Biochemist: The only tryptophan in the growth inhibitor PemK lies on a strand, within the site this antibody Fv is meant to recognize.

The target sequence is: MIRGEIWTVAGGVYTTKTRPAVIVQDGLFDATLSVVVAPMTSHLLDAPLMRIRIPAGEGGLSGLDRDSDVMVDKLTAVRRSNVLARVGRLTSEQLVEVERSLMAFLGLAR

The starting design is: VH: EVQLVESGGGLVQPGGSLRLSCSASGFTFSDYAMHWVRQVPGKGLVWISFTNHNGINTAYADSVRGRFIISRDNAKNTLYLEMNNLRGEDTAVYYCARKGRYIQDWGQGTLVTVSS VL: DIQLTQSPDSLAVSLGERATINCKSSQSLTDDDDDDDPLNWYQQRPGQPPRLLIHWVDTRASGVPDRFSGSGFGTDFTLTITSLQAEDVAIYYCQQDNHPSTTFGQGTKLEIK

Structural biologist: None of these binders has been made or assayed, so every structure and outcome is computed. H: and L: mark the binder's heavy and light chains, unprefixed residues belong to the target, and numbering is sequential along each chain.

Biochemist: Is L:Asn98Tyr, in CDR-L3, likely to make the binder stickier toward the target?

Structural biologist: Yes, it is predicted to be stickier. The asparagine only grazes Thr16 and Lys17, whereas the tyrosine rests against Lys17 and forms backbone hydrogen bonds with Thr18. The ring probably suits the lysine's long hydrocarbon stem and helps align the backbones. Nearby, L:Pro100 gains Ala10, while L:His99 leaves Thr18 and Leu84. This candidate becomes the working design, on which new swaps are made.

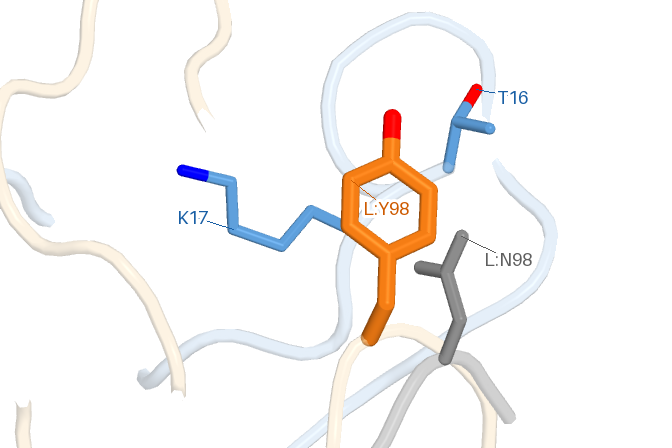
L:Asn98Tyr beside Thr16 and Lys17, with the old side chain gray, the new one orange and target residues blue. Only one of the repeated predictions is pictured each time, with dashes for its possible hydrogen bonds; the description keeps to bonds found in a majority of the models.

Biochemist: Will the target be bound less tightly after H:Phe50Leu, in CDR-H2?

Structural biologist: Yes, less tightly, by prediction. The phenylalanine lies against Leu84, on a target strand, while leucine finds no lasting contact. It is still hydrophobic but apparently lacks the ring's reach, so phenylalanine stays.

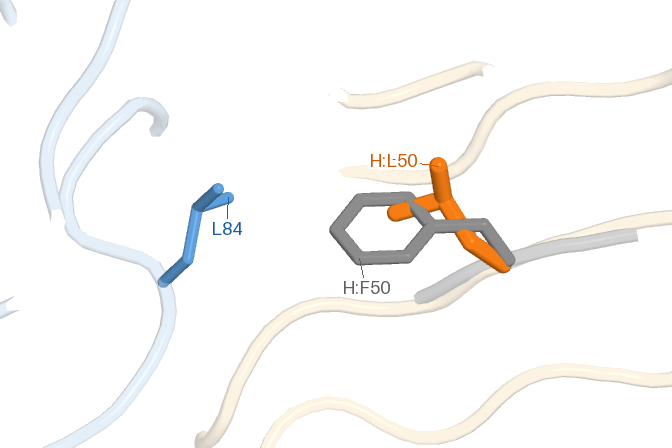
H:Phe50Leu beside target Leu84.

Biochemist: Does the L:Asp31Ser candidate bind less well than the working design?

Structural biologist: No, it is expected to bind about as well. This CDR-L1 aspartate leans on Lys17 without a salt bridge, and serine hardly reaches it. That contact seems to contribute little, and the swap is not kept.

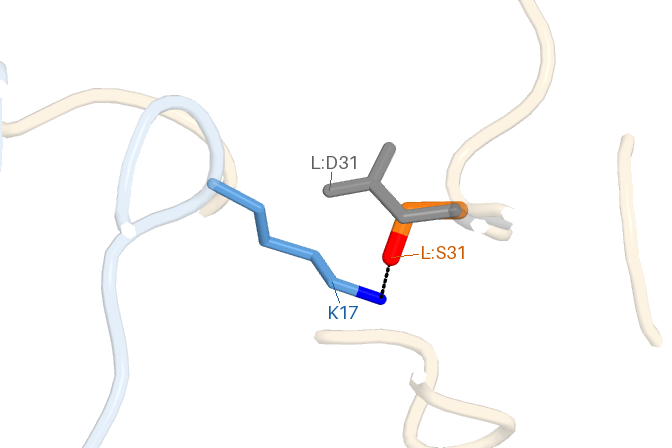
L:Asp31Ser beside target Lys17.

Biochemist: Is H:Phe50Ile likely to make the binder stickier?

Structural biologist: No, it is modelled as less sticky. Isoleucine loses the contact with Leu84, just as leucine does. Two smaller aliphatic side chains falling short suggests that spanning this gap takes something as large as the ring, which remains.

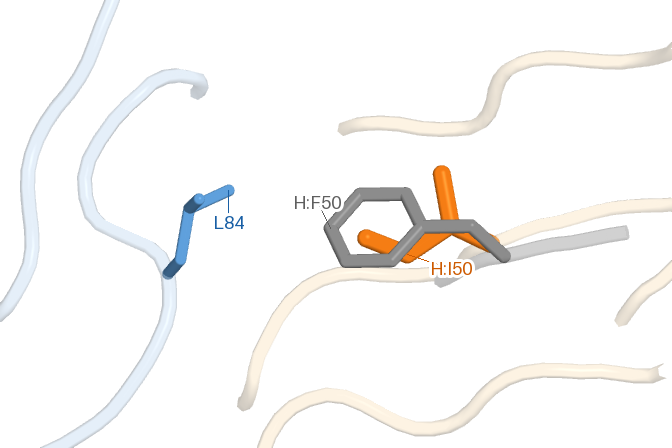
H:Phe50Ile beside target Leu84.

Biochemist: Will the target be bound less tightly after H:Arg101Leu, in CDR-H3?

Structural biologist: No, the prediction is for tighter binding. Arginine makes a salt bridge with Asp65 and touches Val87. Leucine gives up the bridge but nestles against Pro20, Leu64 and Val87. Covering that hydrophobic patch plausibly pays more than a charge pair that must compete with water. Although L:Asp34 also loses its salt bridge with Lys17, the swap joins the working design.

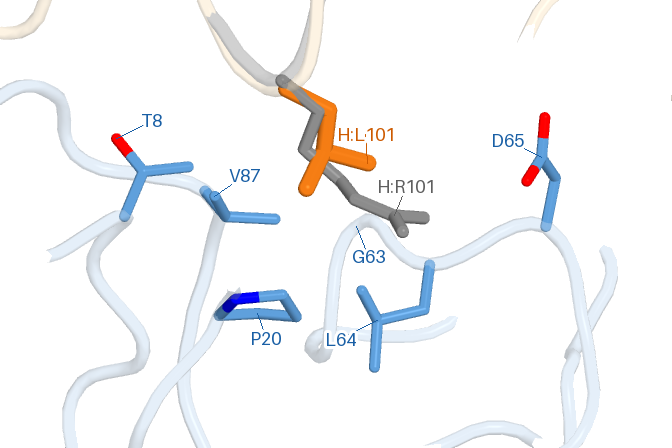
H:Arg101Leu among target Pro20, Leu64, Asp65 and Val87.

Biochemist: Does H:Asn52Phe + L:Asp35Leu bind less well than the working design?

Structural biologist: Yes, far less well in the model. In CDR-H2, H:Asn52 hydrogen-bonds to the backbone of Ser81 and Val83, whereas phenylalanine merely lies against Asn82 and Leu84. H:Phe50 also loses Leu84. In CDR-L1, leucine trades the aspartate's salt bridges with Lys17 and Arg19 for simple contact with His43. Both swaps remove polar bonds, so this candidate cannot apportion the blame, and neither is kept.

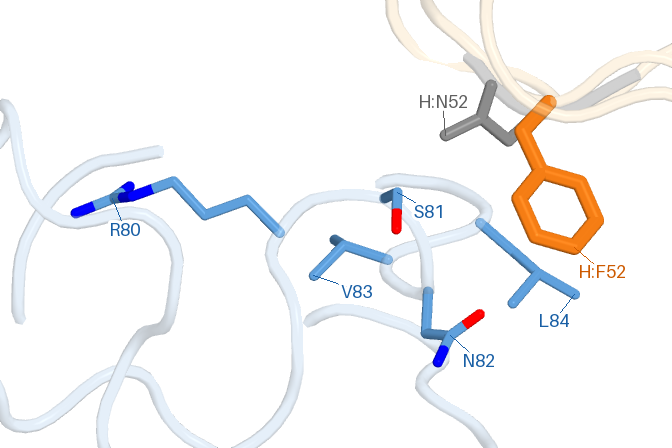
H:Asn52Phe beside target Ser81, Asn82, Val83 and Leu84.

Biochemist: Is L:Thr59Ser, in CDR-L2, likely to make the binder stickier?

Structural biologist: No, predicted binding is essentially unchanged. Threonine rests against Arg66, and serine hydrogen-bonds to it instead. One modest contact seems to replace another, and threonine stays.

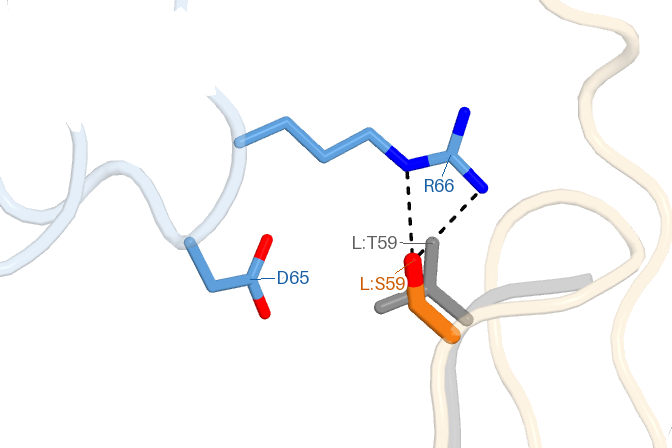
L:Thr59Ser near target Asp65 and Arg66.

Biochemist: Will the target be bound less tightly after L:Asp33Glu?

Structural biologist: No, about equally tightly, as computed. The longer acid exchanges a backbone hydrogen bond to His43 for contact with Tyr14. Elsewhere in CDR-L1, L:Asp34 gains a salt bridge with Lys17 as L:Asp37 loses one, suggesting that neighboring acids can stand in for each other. The swap is set aside.

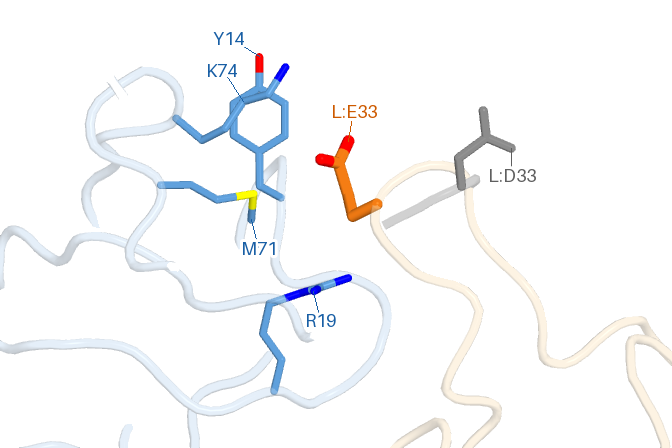
L:Asp33Glu near target Tyr14, Arg19, Met71 and Lys74, with the old binder overlaid on the new pose.

Biochemist: Does L:Asp35Ala + L:His55Asn bind less well than the working design?

Structural biologist: No, it is predicted to do about as well. Alanine touches His43 but forfeits the salt bridges with Lys17 and Arg19, while asparagine preserves the framework histidine's hydrogen bond to Asp65. Those bridges look dispensable, unless the two swaps offset each other. Neither is carried forward.

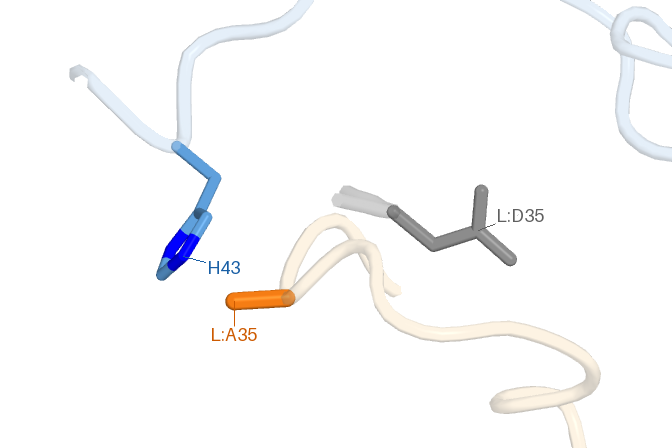
L:Asp35Ala beside target His43, with the old binder overlaid on the new pose.

Biochemist: Is H:Leu101Arg + L:Asp36Tyr likely to make the binder stickier?

Structural biologist: No, it is expected to be far less sticky. Arginine recovers the Asp65 salt bridge but abandons Pro20 and Leu64. In CDR-L1, tyrosine lies against Ser42 and Arg66, losing the aspartate's hydrogen bonds to the first and salt bridge with the second. Undoing the leucine probably explains part of the drop, but the tyrosine's share is not isolated. Both are discarded.

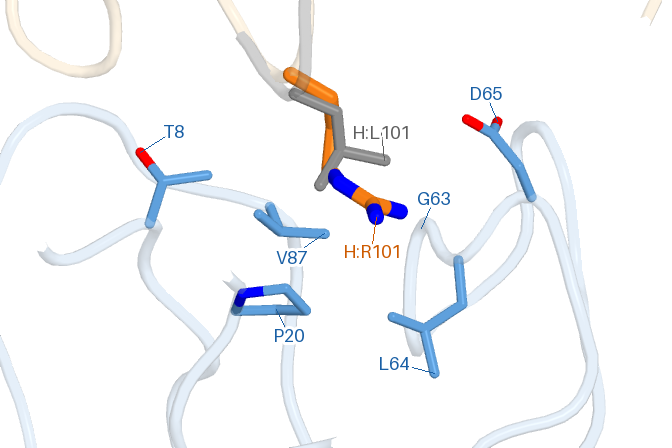
H:Leu101Arg among target Pro20, Leu64, Asp65 and Val87.

Biochemist: Will the target be bound less tightly after L:Asp36Glu?

Structural biologist: No, about equally tightly in the model. Glutamate keeps the hydrogen bonds to Ser42 and the salt bridge with Arg66. This spot apparently accepts a carboxylate at either length, and the working design retains aspartate.

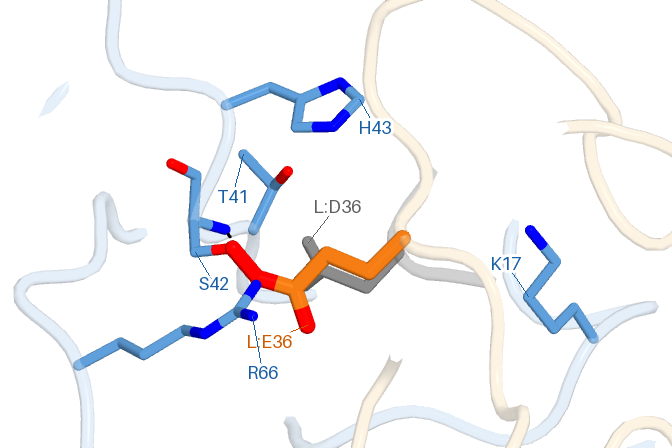
L:Asp36Glu among target Lys17, Ser42 and Arg66.

Biochemist: Does the H:Leu101Pro candidate bind less well than the working design?

Structural biologist: Yes, its predicted binding is weaker. Proline holds on to Val87 but loses Pro20 and Leu64. Its compact ring probably covers too little of the patch, and it may also constrain the loop. Leucine stays.

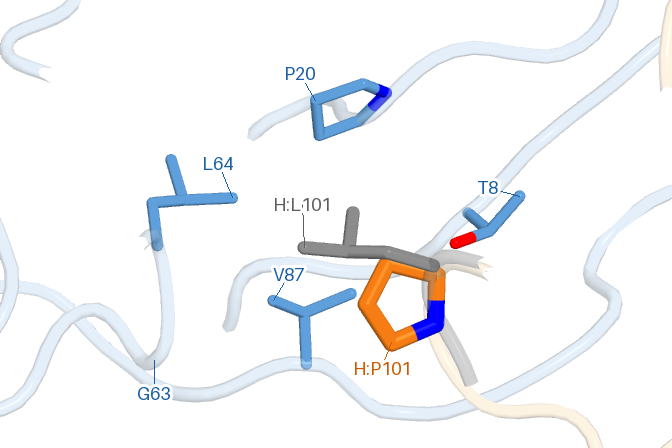
H:Leu101Pro among target Pro20, Leu64 and Val87.

Biochemist: Is H:Asn52Tyr + L:Asp35Leu likely to make the binder stickier?

Structural biologist: No, it is computed to be far less sticky. Tyrosine touches Ser81, Asn82 and Leu84 but lacks the asparagine's hydrogen bonds to the target backbone, and H:Phe50 again loses Leu84. The leucine again sheds two salt bridges. Since the alanine candidate tolerates losing those, I suspect the bulky ring, though neither swap appears alone. Both are dropped.

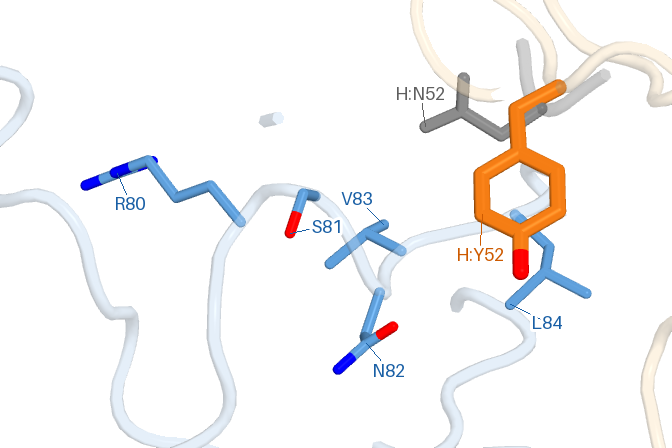
H:Asn52Tyr beside target Ser81, Asn82, Val83 and Leu84.

Biochemist: Will the target be bound less tightly after L:Thr59Leu?

Structural biologist: No, the predicted grip is about the same. Leucine rests on Arg66 as threonine does, although L:Trp56 loses its packing against Pro20 and Arg66. The contacts do not explain why that costs so little. Threonine remains.

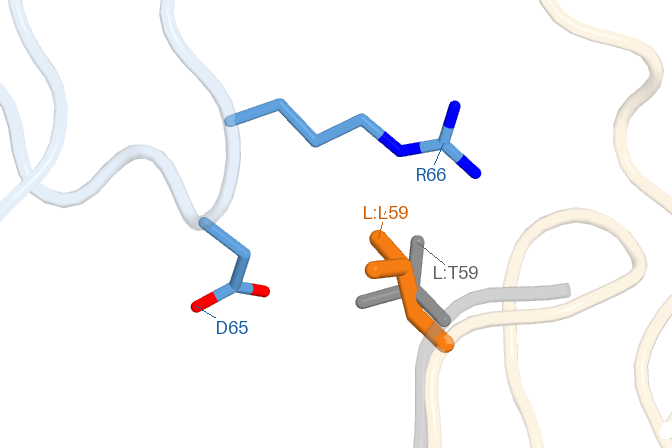
L:Thr59Leu near target Asp65 and Arg66.

Biochemist: Does the L:Asp35Tyr candidate bind less well than the working design?

Structural biologist: No, about as well, by prediction. Tyrosine touches His43 and gives up the bridges with Lys17 and Arg19, while L:Asp36 loses its bridge with Arg66. The swap is not kept, but this tolerance adds to the suspicion that replacing H:Asn52 drives the large losses in those two pairs.

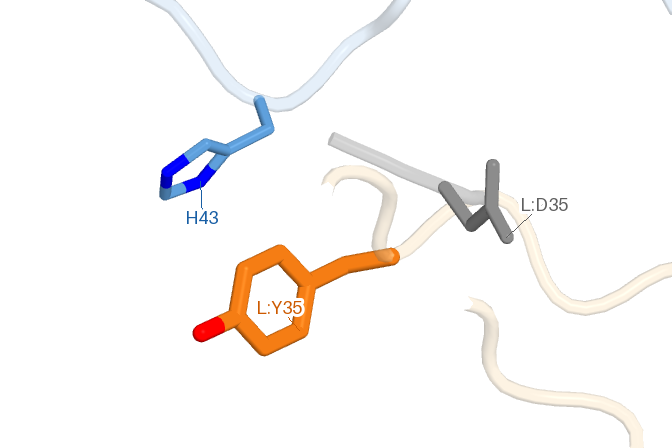
L:Asp35Tyr beside target His43, with the old binder overlaid on the new pose.

Biochemist: Is H:Ala33Glu + H:His53Phe likely to make the binder stickier?

Structural biologist: Yes, it is predicted to be stickier. In CDR-H1, alanine only brushes Leu84 and Ala85, whereas the longer glutamate settles against Leu84. In CDR-H2, phenylalanine keeps the histidine's contacts with Trp7 and Leu84, including the backbone hydrogen bond to Leu84, and adds Val83. Fuller coverage of this hydrophobic surface may be the reason, though neither swap can take the credit alone. Both enter the working design.

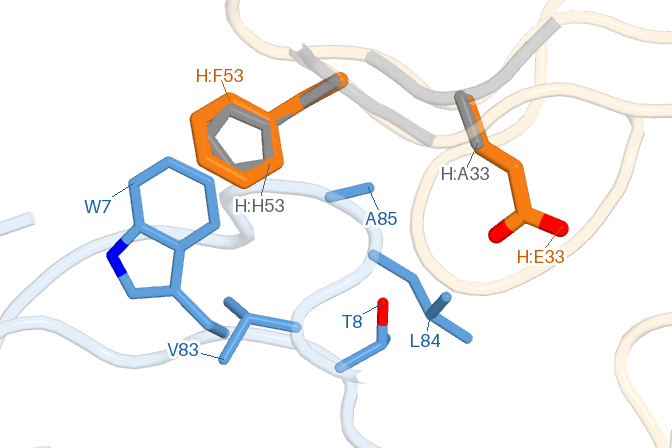
H:Ala33Glu + H:His53Phe beside target Trp7, Val83, Leu84 and Ala85.

Biochemist: Will the target be bound less tightly after H:Gly100Tyr + L:Asp33Ile?

Structural biologist: No, about equally tightly, as modelled. Despite its size, the CDR-H3 tyrosine only skims the target, as glycine does. Isoleucine meets Tyr14, Arg19 and Met71, where the aspartate now has no stable contact, but H:Leu101 loses Pro20 and the CDR-L1 salt bridges reshuffle. Gains and losses may cancel, and the pair is left out.

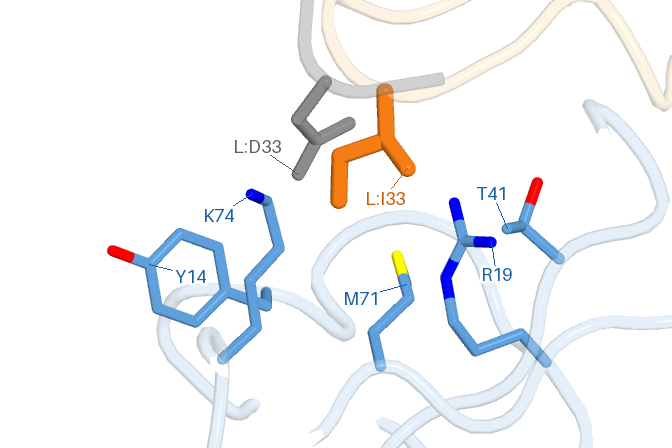
L:Asp33Ile among target Tyr14, Arg19 and Met71.

Biochemist: Which design comes out best overall?

Structural biologist: The one carrying L:Asn98Tyr + H:Arg101Leu + H:Ala33Glu + H:His53Phe. It is predicted to bind far better than the starting design, and its interface is modelled with confidence.

Its sequence is: VH: EVQLVESGGGLVQPGGSLRLSCSASGFTFSDYEMHWVRQVPGKGLVWISFTNFNGINTAYADSVRGRFIISRDNAKNTLYLEMNNLRGEDTAVYYCARKGLYIQDWGQGTLVTVSS VL: DIQLTQSPDSLAVSLGERATINCKSSQSLTDDDDDDDPLNWYQQRPGQPPRLLIHWVDTRASGVPDRFSGSGFGTDFTLTITSLQAEDVAIYYCQQDYHPSTTFGQGTKLEIK

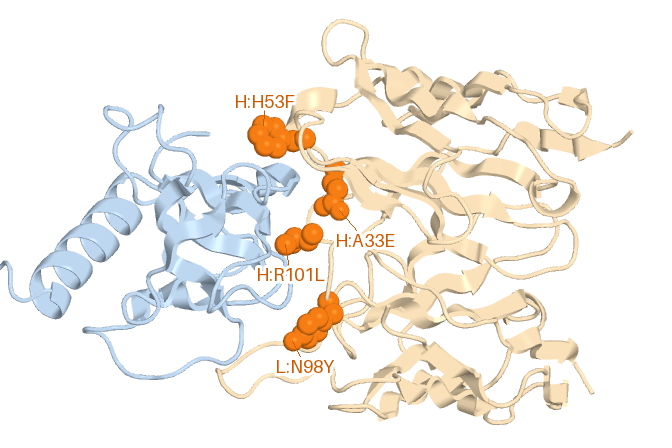
The whole final complex, with the target pale blue, the binder pale orange and the side chains that differ from the start as orange spheres.

Biochemist: So what does this target want from a binder?

Structural biologist: The predictions favor covering two hydrophobic patches. Pro20, Leu64 and Val87 are served better by H:Leu101 than by arginine or proline. Around Trp7, Val83 and Leu84, the favored set is the aromatic H:Phe50, the pair H:Glu33 and H:Phe53, and the small amide of H:Asn52 bonding to the target backbone.

On the light chain, they favor the ring of L:Tyr98 against Lys17, with its backbone bonded to Thr18, and accept either acid at L:36 beside Ser42. The acidic CDR-L1 faces basic target residues, yet several of its salt bridges appear expendable, and the candidates changing L:31, L:33, L:35 or L:59 bring no predicted gain. The predictions argue against smaller aliphatic residues at H:50 and, on the evidence of paired swaps only, against aromatic rings at H:52 and perhaps L:36.